# A nanobody against an SseB N-terminal domain

The surface this nanobody covers has two neighboring parts: an exposed strand edge, and a helix face mixing charged and nonpolar residues. It belongs to an SseB protein N-terminal domain-containing protein from Gemmataceae.

Target: MSDEIQPFVVYRIDGAQMECALWQFKDGQKALAFFLSGDAATSFKESANLGPEWKIFCPAREALLQMLKGCHEAGIGYAVLDPDLERAKRIFNIQDILSAVAE

Starting nanobody (VHH): QVQLQESGGGLVQAGGSLRLSCAASGSNVRIGVMGWYRQAPGKEREFVAGISVRGSPDYADSVKGRFTISRDNDTVYLQMNSLKPEDTAVYYCAAWGINPDRPDALTLYWGQGTQVTVSS

In silico complex, binder last:
Amino acid sequence: MSDEIQPFVVYRIDGAQMECALWQFKDGQKALAFFLSGDAATSFKESANLGPEWKIFCPAREALLQMLKGCHEAGIGYAVLDPDLERAKRIFNIQDILSAVAE
Amino acid sequence: QVQLQESGGGLVQAGGSLRLSCAASGSNVRIGVMGWYRQAPGKEREFVAGISVRGSPDYADSVKGRFTISRDNDTVYLQMNSLKPEDTAVYYCAAWGINPDRPDALTLYWGQGTQVTVSS
């Protein structure tokens, strides 16, 4: 279940800040981008022409949960799995993810 | 533009208590979840406790029952009781938010850290 998925995120460090990449729906809404593999994250970086300061990491479960809660409280209600520039293959409601993990 | 300032660290004997504070200041960034992480020498930074805007706390298993996180607006506190030598670490305050100057990223802000040393 949640222990079986260890997603990757695309991030960069800017001073005392870590920035995690967002993906944008056609209507302008933002979503957290996450990836099932490092290769998928790398493909996204290349297709989105992100520079070398952007890196990939796989957060530990507790850190991932805090990231998802932080995302939701900042007004970003969705996460997208393995997106490309034109479409998202899977769309998740973050509150639904958080509810499922609490089980 | 968000700046996080920790305070309250120090040297304490095992079994003792410390209270850490962290105030967020600076820009009009919407601050969401705040929390505490720690890093012991030679180890990776690890989650300790987090708290939502509405005050809902989460704890790492290693600190449950001993540490209490609380929040007043954009100030977060960590009450640390029954301290053990293995709690020795630099404790970092952290906050998630969206910087309006960087709207295409979810940002994690870090404090400078405060040293907690628990002697046996």
């Amino acid at each position: 279940m949640s222990d079986e998925i260890q997603p990757f995120v695309v991030y960069r460090i800017d001073g005392a800040q870590m920035e995690c990449a967002l993906w944008q729906f056609k209507d302008g809404q933002k979503a957290l981008a996450f990836f099932l593999s490092g290769d998928a994250a790398t493909s996204f970086k290349e297709s989105a022409n992100l520079g070398p300061e952007w890196k990939i990491f796989c957060p530990a479960r507790e850190a991932l949960l805090q990231m998802l809660k932080g995302c939701h409280e900042a007004g970003i209600g969705y996460a997208v799995l393995d997106p490309d520039l034109e479409r998202a293959k899977r769309i998740f409601n973050i509150q639904d993810i958080l509810s499922a993990v609490a089980e | 533009q968000v700046q996080l300032q920790e305070s309250g660290g120090g040297l304490v004997q095992a079994g003792g208590s410390l209270r850490l504070s962290c105030a967020a200041s600076g820009s009009n960034v919407r601050i969401g979840v705040m929390g505490w992480y720690r890093q012991a020498p030679g180890k990776e930074r690890e989650f300790v406790a987090g708290i939502s805007v509405r005050g809902s706390p989460d704890y790492a298993d290693s600190v449950k029952g001993r540490f209490t996180i609380s929040r007043d607006n954009d100030t977060v506190y960590l009450q640390m009781n029954s301290l053990k030598p293995e709690d020795t670490a630099v404790y970092y305050c952290a906050a998630w938010g969206i910087n309006p100057d960087r709207p295409d990223a979810l940002t994690l802000y870090w404090g400078q850290g405060t040293q907690v040393t628990v002697s046996s």

Numbering runs sequentially along each chain, without an antibody numbering scheme. All structures here are computed, and every statement about binding is a prediction from the modeled interface, not a measurement.

At the start, the binder's CDR3 hydrogen-bonds backbone to backbone with target A16, M18, C20 and L22. CDR1, CDR2 and part of the framework lie along the target helix around Q66, K69 and E73. The starting nanobody is the current lead until a design surpasses it.

## CDR2 and the strand edge

Q: What happens with S52→A + V53→P + T107→V?

A: Binding is predicted to weaken sharply. Binder S52 grazes target E73, V53 hydrogen-bonds to it through the backbone, and T107 rests against target Q17 and E19. The new design has no reliable placement. Proline lacks a backbone NH, a possible cost at 53, but the substitutions cannot be separated.

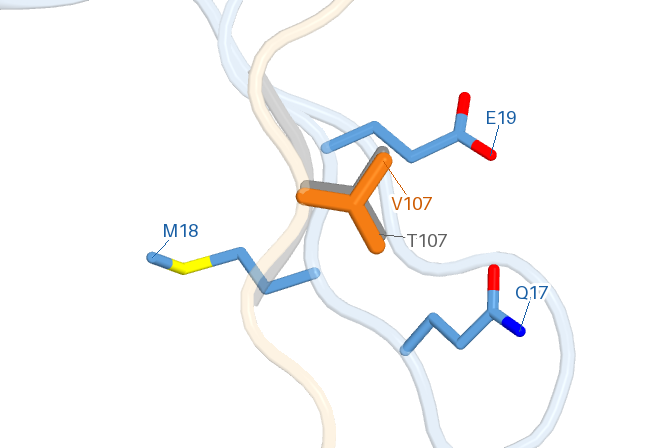
T107→V beside target Q17, M18 and E19, with the old side chain gray, the new one orange and target residues blue. In every panel, a dashed line is a polar contact in that particular model; a bond that most other predictions lack is treated as absent in the text.

Q: How does G50→A + G97→S + Y109→W fare?

A: This design is predicted to weaken binding greatly. Binder G50 skims target Q66, G97 has no lasting contact, and Y109 leans on target Q17. Every replacement is larger, so crowding is plausible, but no dependable complex emerges to show it.

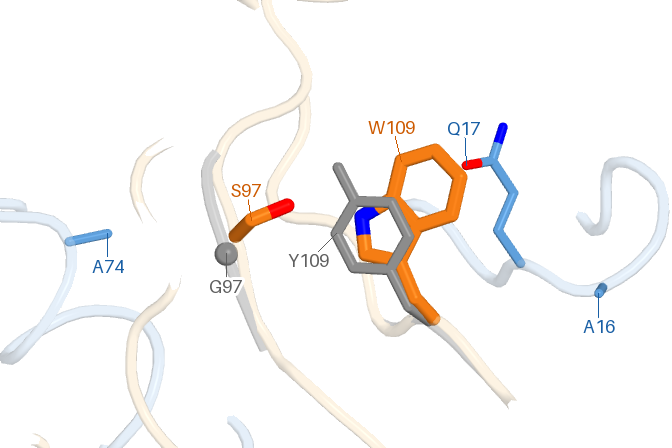
Y109→W and G97→S with target A16, Q17 and A74.

Q: What about V53→I + A105→V?

A: The pair is predicted to strengthen binding and becomes the current lead. In CDR2, I53 keeps valine's contacts with target E73. In CDR3, V105 reaches target C20 as well as E19, although binder T107 loses E19. Extra nonpolar coverage of the strand may explain the gain.

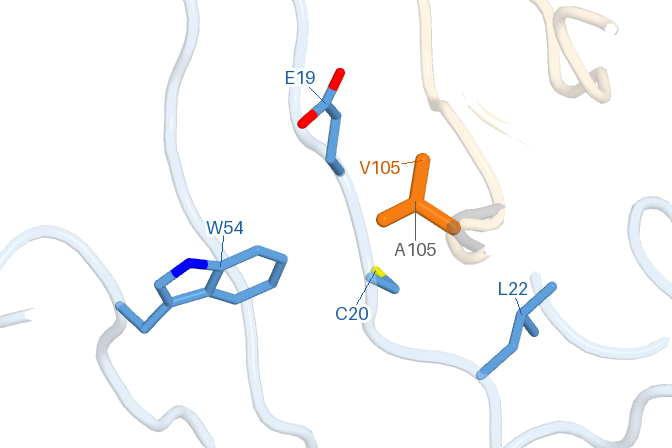
A105→V among target E19, C20, L22 and W54.

Q: What does Y59→V do alone?

A: It is predicted to strengthen binding, and this design takes over as the current lead. Neither side chain at this CDR2 position holds a target contact. Elsewhere, binder Q1 gains a hydrogen bond to target Q17, and S52 settles against target E73, while the backbones of V33 and I53 lose their bonds to E73. The effect appears indirect, and these contacts do not explain it.

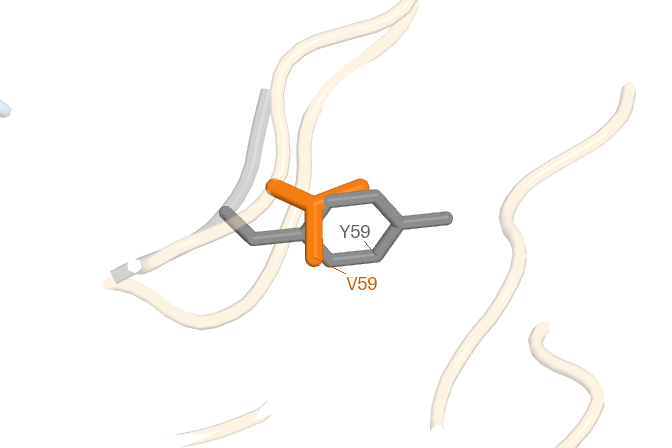
Y59→V, with no target residue near enough to draw.

Q: Where does R54→Y + L108→E lead?

A: To much weaker predicted binding. The substitutions remove binder R54's salt bridge with target E73 and put a charge where L108 lies against target M18. Either could be costly, and the modeled pose is too uncertain to decide.

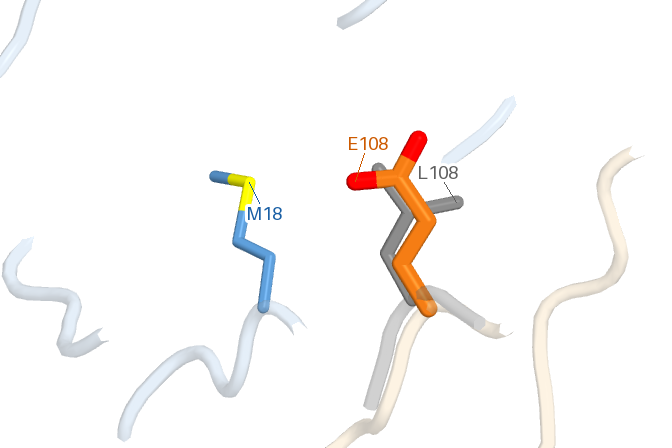
L108→E next to target M18.

Q: And R54→G + V105→A?

A: Together they are predicted to weaken binding substantially. Glycine gives up the salt bridge with target E73, and alanine keeps target E19 but no longer reaches C20. Binder V33 and I53 regain their backbone bonds to E73, evidently without making up the difference.

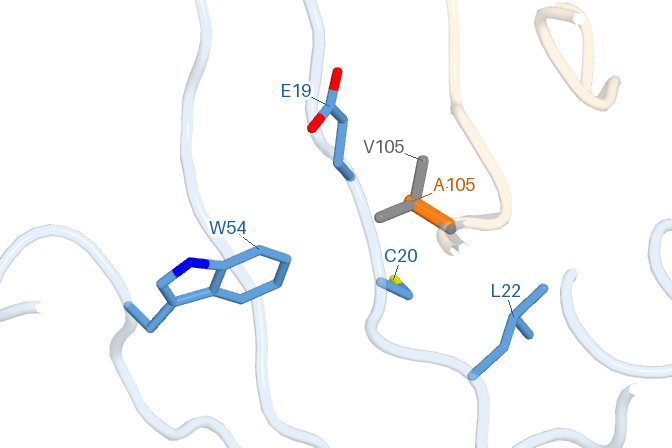
V105→A with target E19, C20, L22 and W54.

## CDR3 between strand and helix

Q: What follows from P103→H + L106→Y + L108→V?

A: Predicted binding weakens steeply, and no trustworthy pose remains. In the current lead, P103 brushes target L22 and K30, while L106 and L108 pair with the target strand and touch C71 and M18, respectively. A large, polar-tipped tyrosine may fit poorly between strand and helix, though that is only an inference.

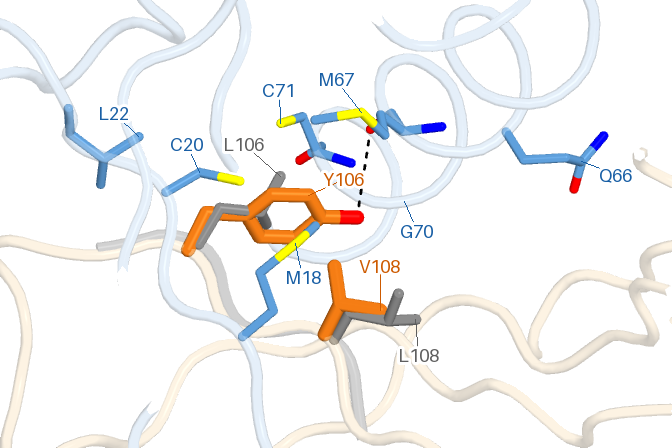
L106→Y and L108→V with target M18, C20, M67 and C71.

Q: How does the target receive G32→H + W96→Y + L106→F?

A: The combination is predicted to weaken binding severely. H32 presses against target E73 and A74, which glycine only skims, and F106 adds target M67 and G70. However, Y96 loses tryptophan's reach to target M18 and C20, and binder R30 loses its hydrogen bond to target A74. New contacts need not repay those they displace.

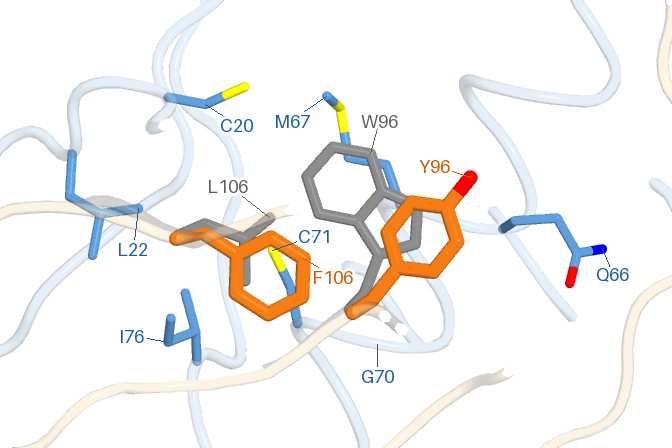
L106→F and W96→Y near target C20, Q66, M67 and C71.

## CDR1 and CDR2 along the helix

Q: What is the effect of R30→Q + S52→P?

A: It is predicted to weaken binding. Q30 drops arginine's hydrogen bond to the backbone of target A74, and P52 draws back from target E73. Binder R54 also loses its salt bridge with E73. A looser hold on the helix end is a likely reason, despite restored backbone bonds from binder V33 and I53.

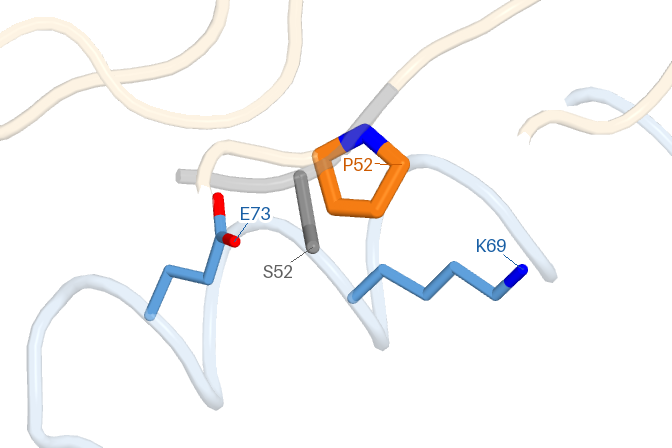
S52→P beside target K69 and E73.

Q: What comes of R30→Y + V33→R + R54→G?

A: This design is predicted to strengthen binding, and all three substitutions pass into the current lead. Y30 stays against target A74 and hydrogen-bonds to the backbone of E73. Where valine only touches target Q66 and G70, R33 stretches along the helix, hydrogen-bonding to Q66 and forming a salt bridge with E73, despite the nearby positive K69. G54 leaves the interface. R33 seems to inherit R54's pairing with E73, which may be why glycine is tolerated now.

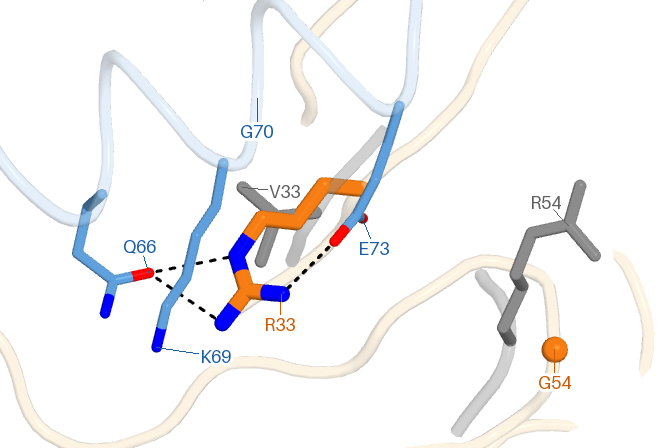
V33→R and R54→G with target Q66, K69, G70 and E73.

Q: How does R33→K + L108→H compare?

A: It is predicted to weaken binding considerably. K33 keeps the hydrogen bond to target Q66 but loses the E73 salt bridge and the fit against K69 and G70. H108 preserves leucine's contacts with target M18, though it is more polar. Lysine's compact charged tip may not span the helix as arginine's broad one does, but histidine could share the cost.

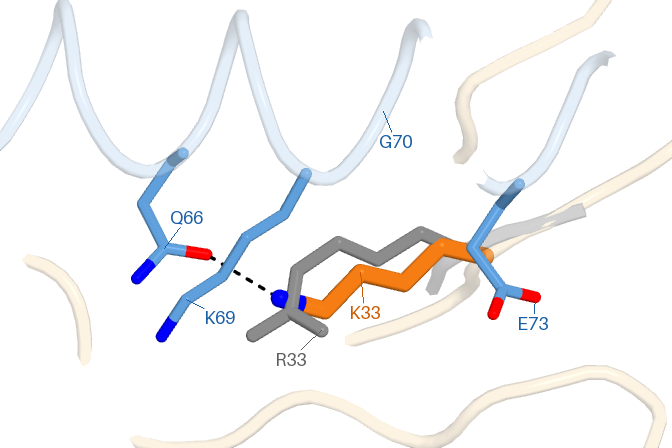
R33→K facing target Q66, K69, G70 and E73.

Q: What changes with I53→L + D58→T?

A: Predicted binding weakens. Binder position 53 stays marginal to target E73 with either side chain. T58 replaces aspartate's salt bridge to target K69 with a hydrogen bond, so the lost charge pairing is the likelier cause.

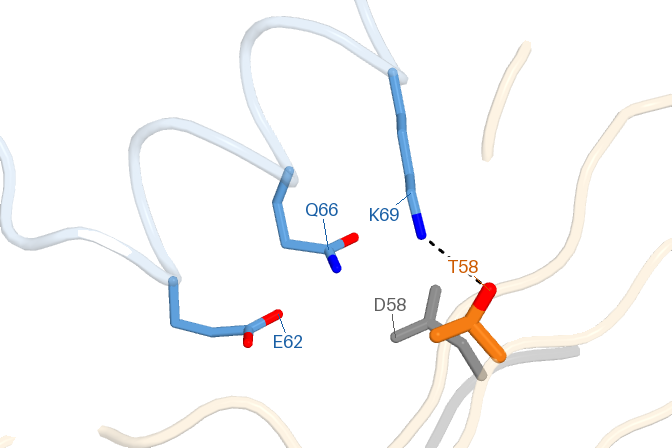
D58→T with target E62, Q66 and K69.

## Across strand and helix

Q: What results from S52→W + T107→I + L108→M?

A: A large weakening of binding is predicted. W52 gains a hydrogen bond to the backbone of target E73, just as binder Y30 loses its own. I107 extends from target Q17 to E19, and M108 keeps leucine's contacts with target M18. Competition at E73 is possible, but the contacts do not account for so large a drop.

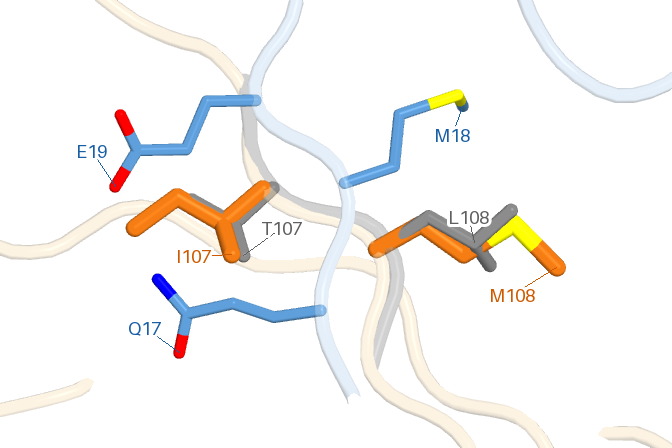
L108→M and T107→I along target Q17, M18 and E19.

Q: How about Y30→R + R102→I + L108→E?

A: These are predicted to weaken binding markedly. R30 loses tyrosine's bond to target E73. I102 escapes the like charge of target R12 but forfeits the salt bridge with E19. E108 keeps its backbone pairing with target M18 while losing the side-chain contact, as might be expected of a charge beside methionine.

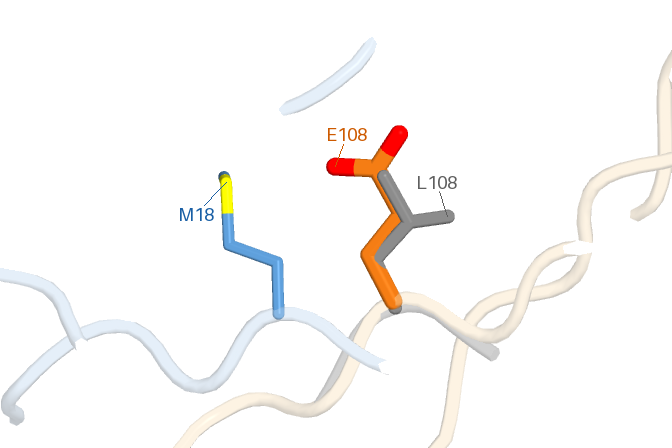
L108→E against target M18.

Q: What does D58→E do by itself?

A: Predicted binding is essentially unchanged, and the current lead keeps D58. Glutamate retains the salt bridge with target K69 and adds a hydrogen bond to Q66, but also approaches the negative target E62. Gain and repulsion may cancel.

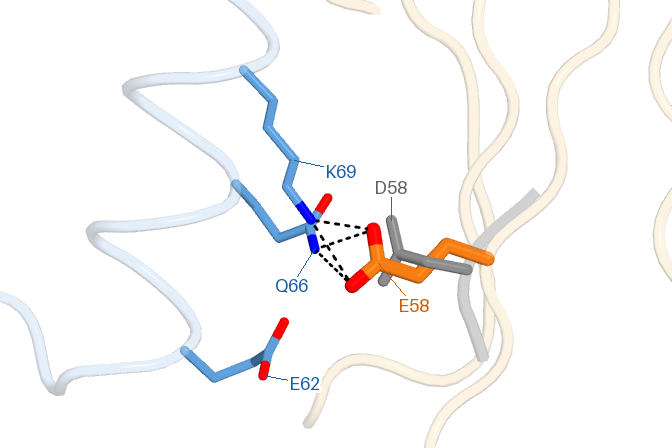
D58→E among target E62, Q66 and K69.

Q: Where does R102→M + L108→I leave the design?

A: With far weaker predicted binding. M102 touches target E19 but cannot form arginine's salt bridge, while I108 keeps leucine's contacts with target M18. The lost charge is the visible suspect, although isoleucine's different branching may also matter.

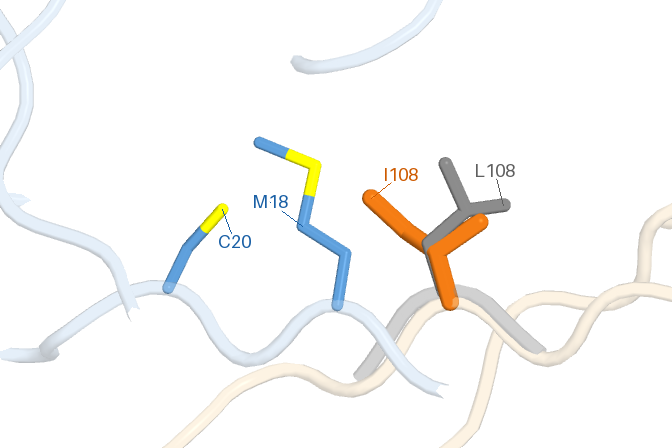
L108→I near target M18 and C20.

Q: What happens with R33→V alone?

A: This reversion is predicted to weaken binding sharply. Valine still lies against target K69 and G70, but the Q66 hydrogen bond and E73 salt bridge disappear. Because nothing else is substituted, the design shows that the current lead depends on R33.

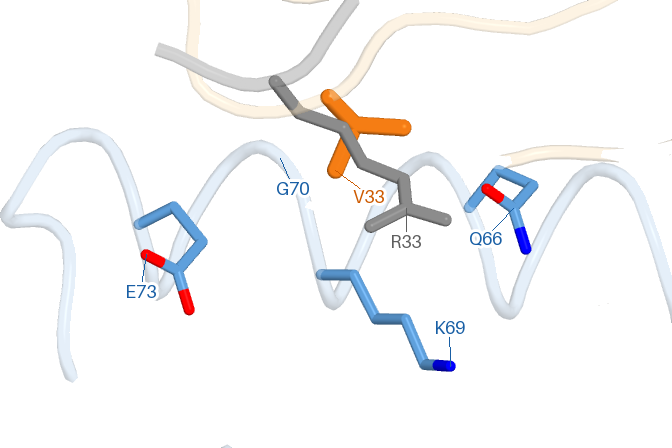
R33→V with target Q66, K69, G70 and E73.

Q: What of Y30→K + L106→W + Y109→W?

A: The set is predicted to weaken binding greatly. K30 loses tyrosine's hold on target E73 and A74. W106 spreads beyond target L22 and C71 to M67 and I76, and W109 adds a hydrogen bond to target Q17, but binder W96 loses target Q66. The bulkier CDR3 may disturb the fit, or the loss of Y30 may dominate.

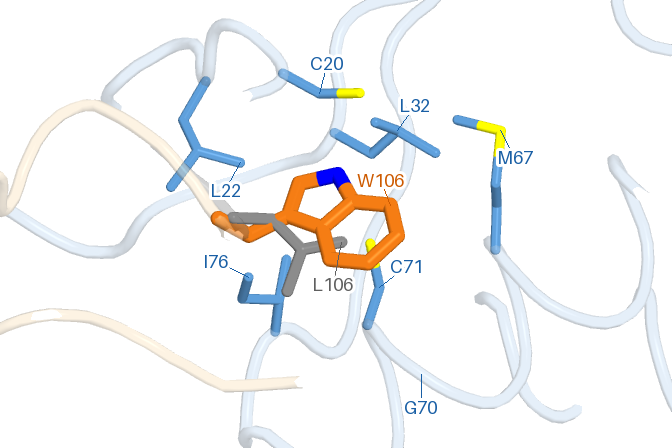
L106→W among target C20, L22, M67, C71 and I76.

## The whole interface

The best design carries R30→Y + V33→R + V53→I + R54→G + Y59→V + A105→V. It has a confidently modeled interface and is predicted to bind far more strongly than the start.

Final nanobody: QVQLQESGGGLVQAGGSLRLSCAASGSNVYIGRMGWYRQAPGKEREFVAGISIGGSPDVADSVKGRFTISRDNDTVYLQMNSLKPEDTAVYYCAAWGINPDRPDVLTLYWGQGTQVTVSS

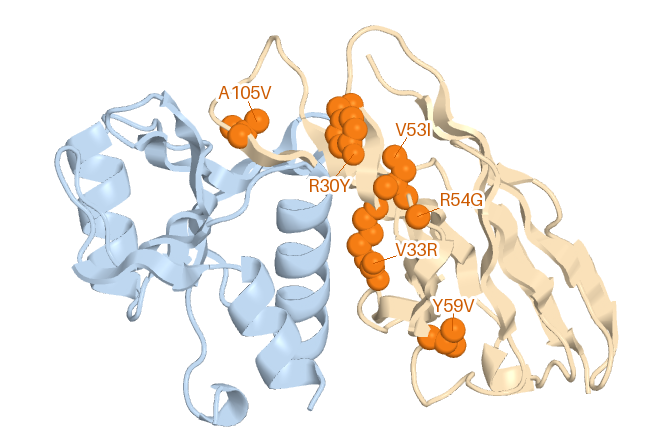
The final complex, with the target pale blue, the binder pale orange and side chains that differ from the start as orange spheres.

Along the helix, the predictions most clearly favor arginine at binder position 33, linking target Q66 and E73. They also favor an acidic residue at 58 for target K69, and tyrosine at 30 as part of the best combination. Binder F47, W96 and I98 supply nonpolar cover. Away from the contacts, valine is preferred to tyrosine at 59.

Along the strand, the predictions favor preserving the backbone pairing of binder D104, L106, L108 and W110, with R102 opposite target E19 and valine at 105. They argue against aromatics at 106, replacing L108, and removing the charge at 58 or 102, although each was tried only alongside other substitutions. Overall, they favor matched charges and modest nonpolar side chains on the strand over added bulk.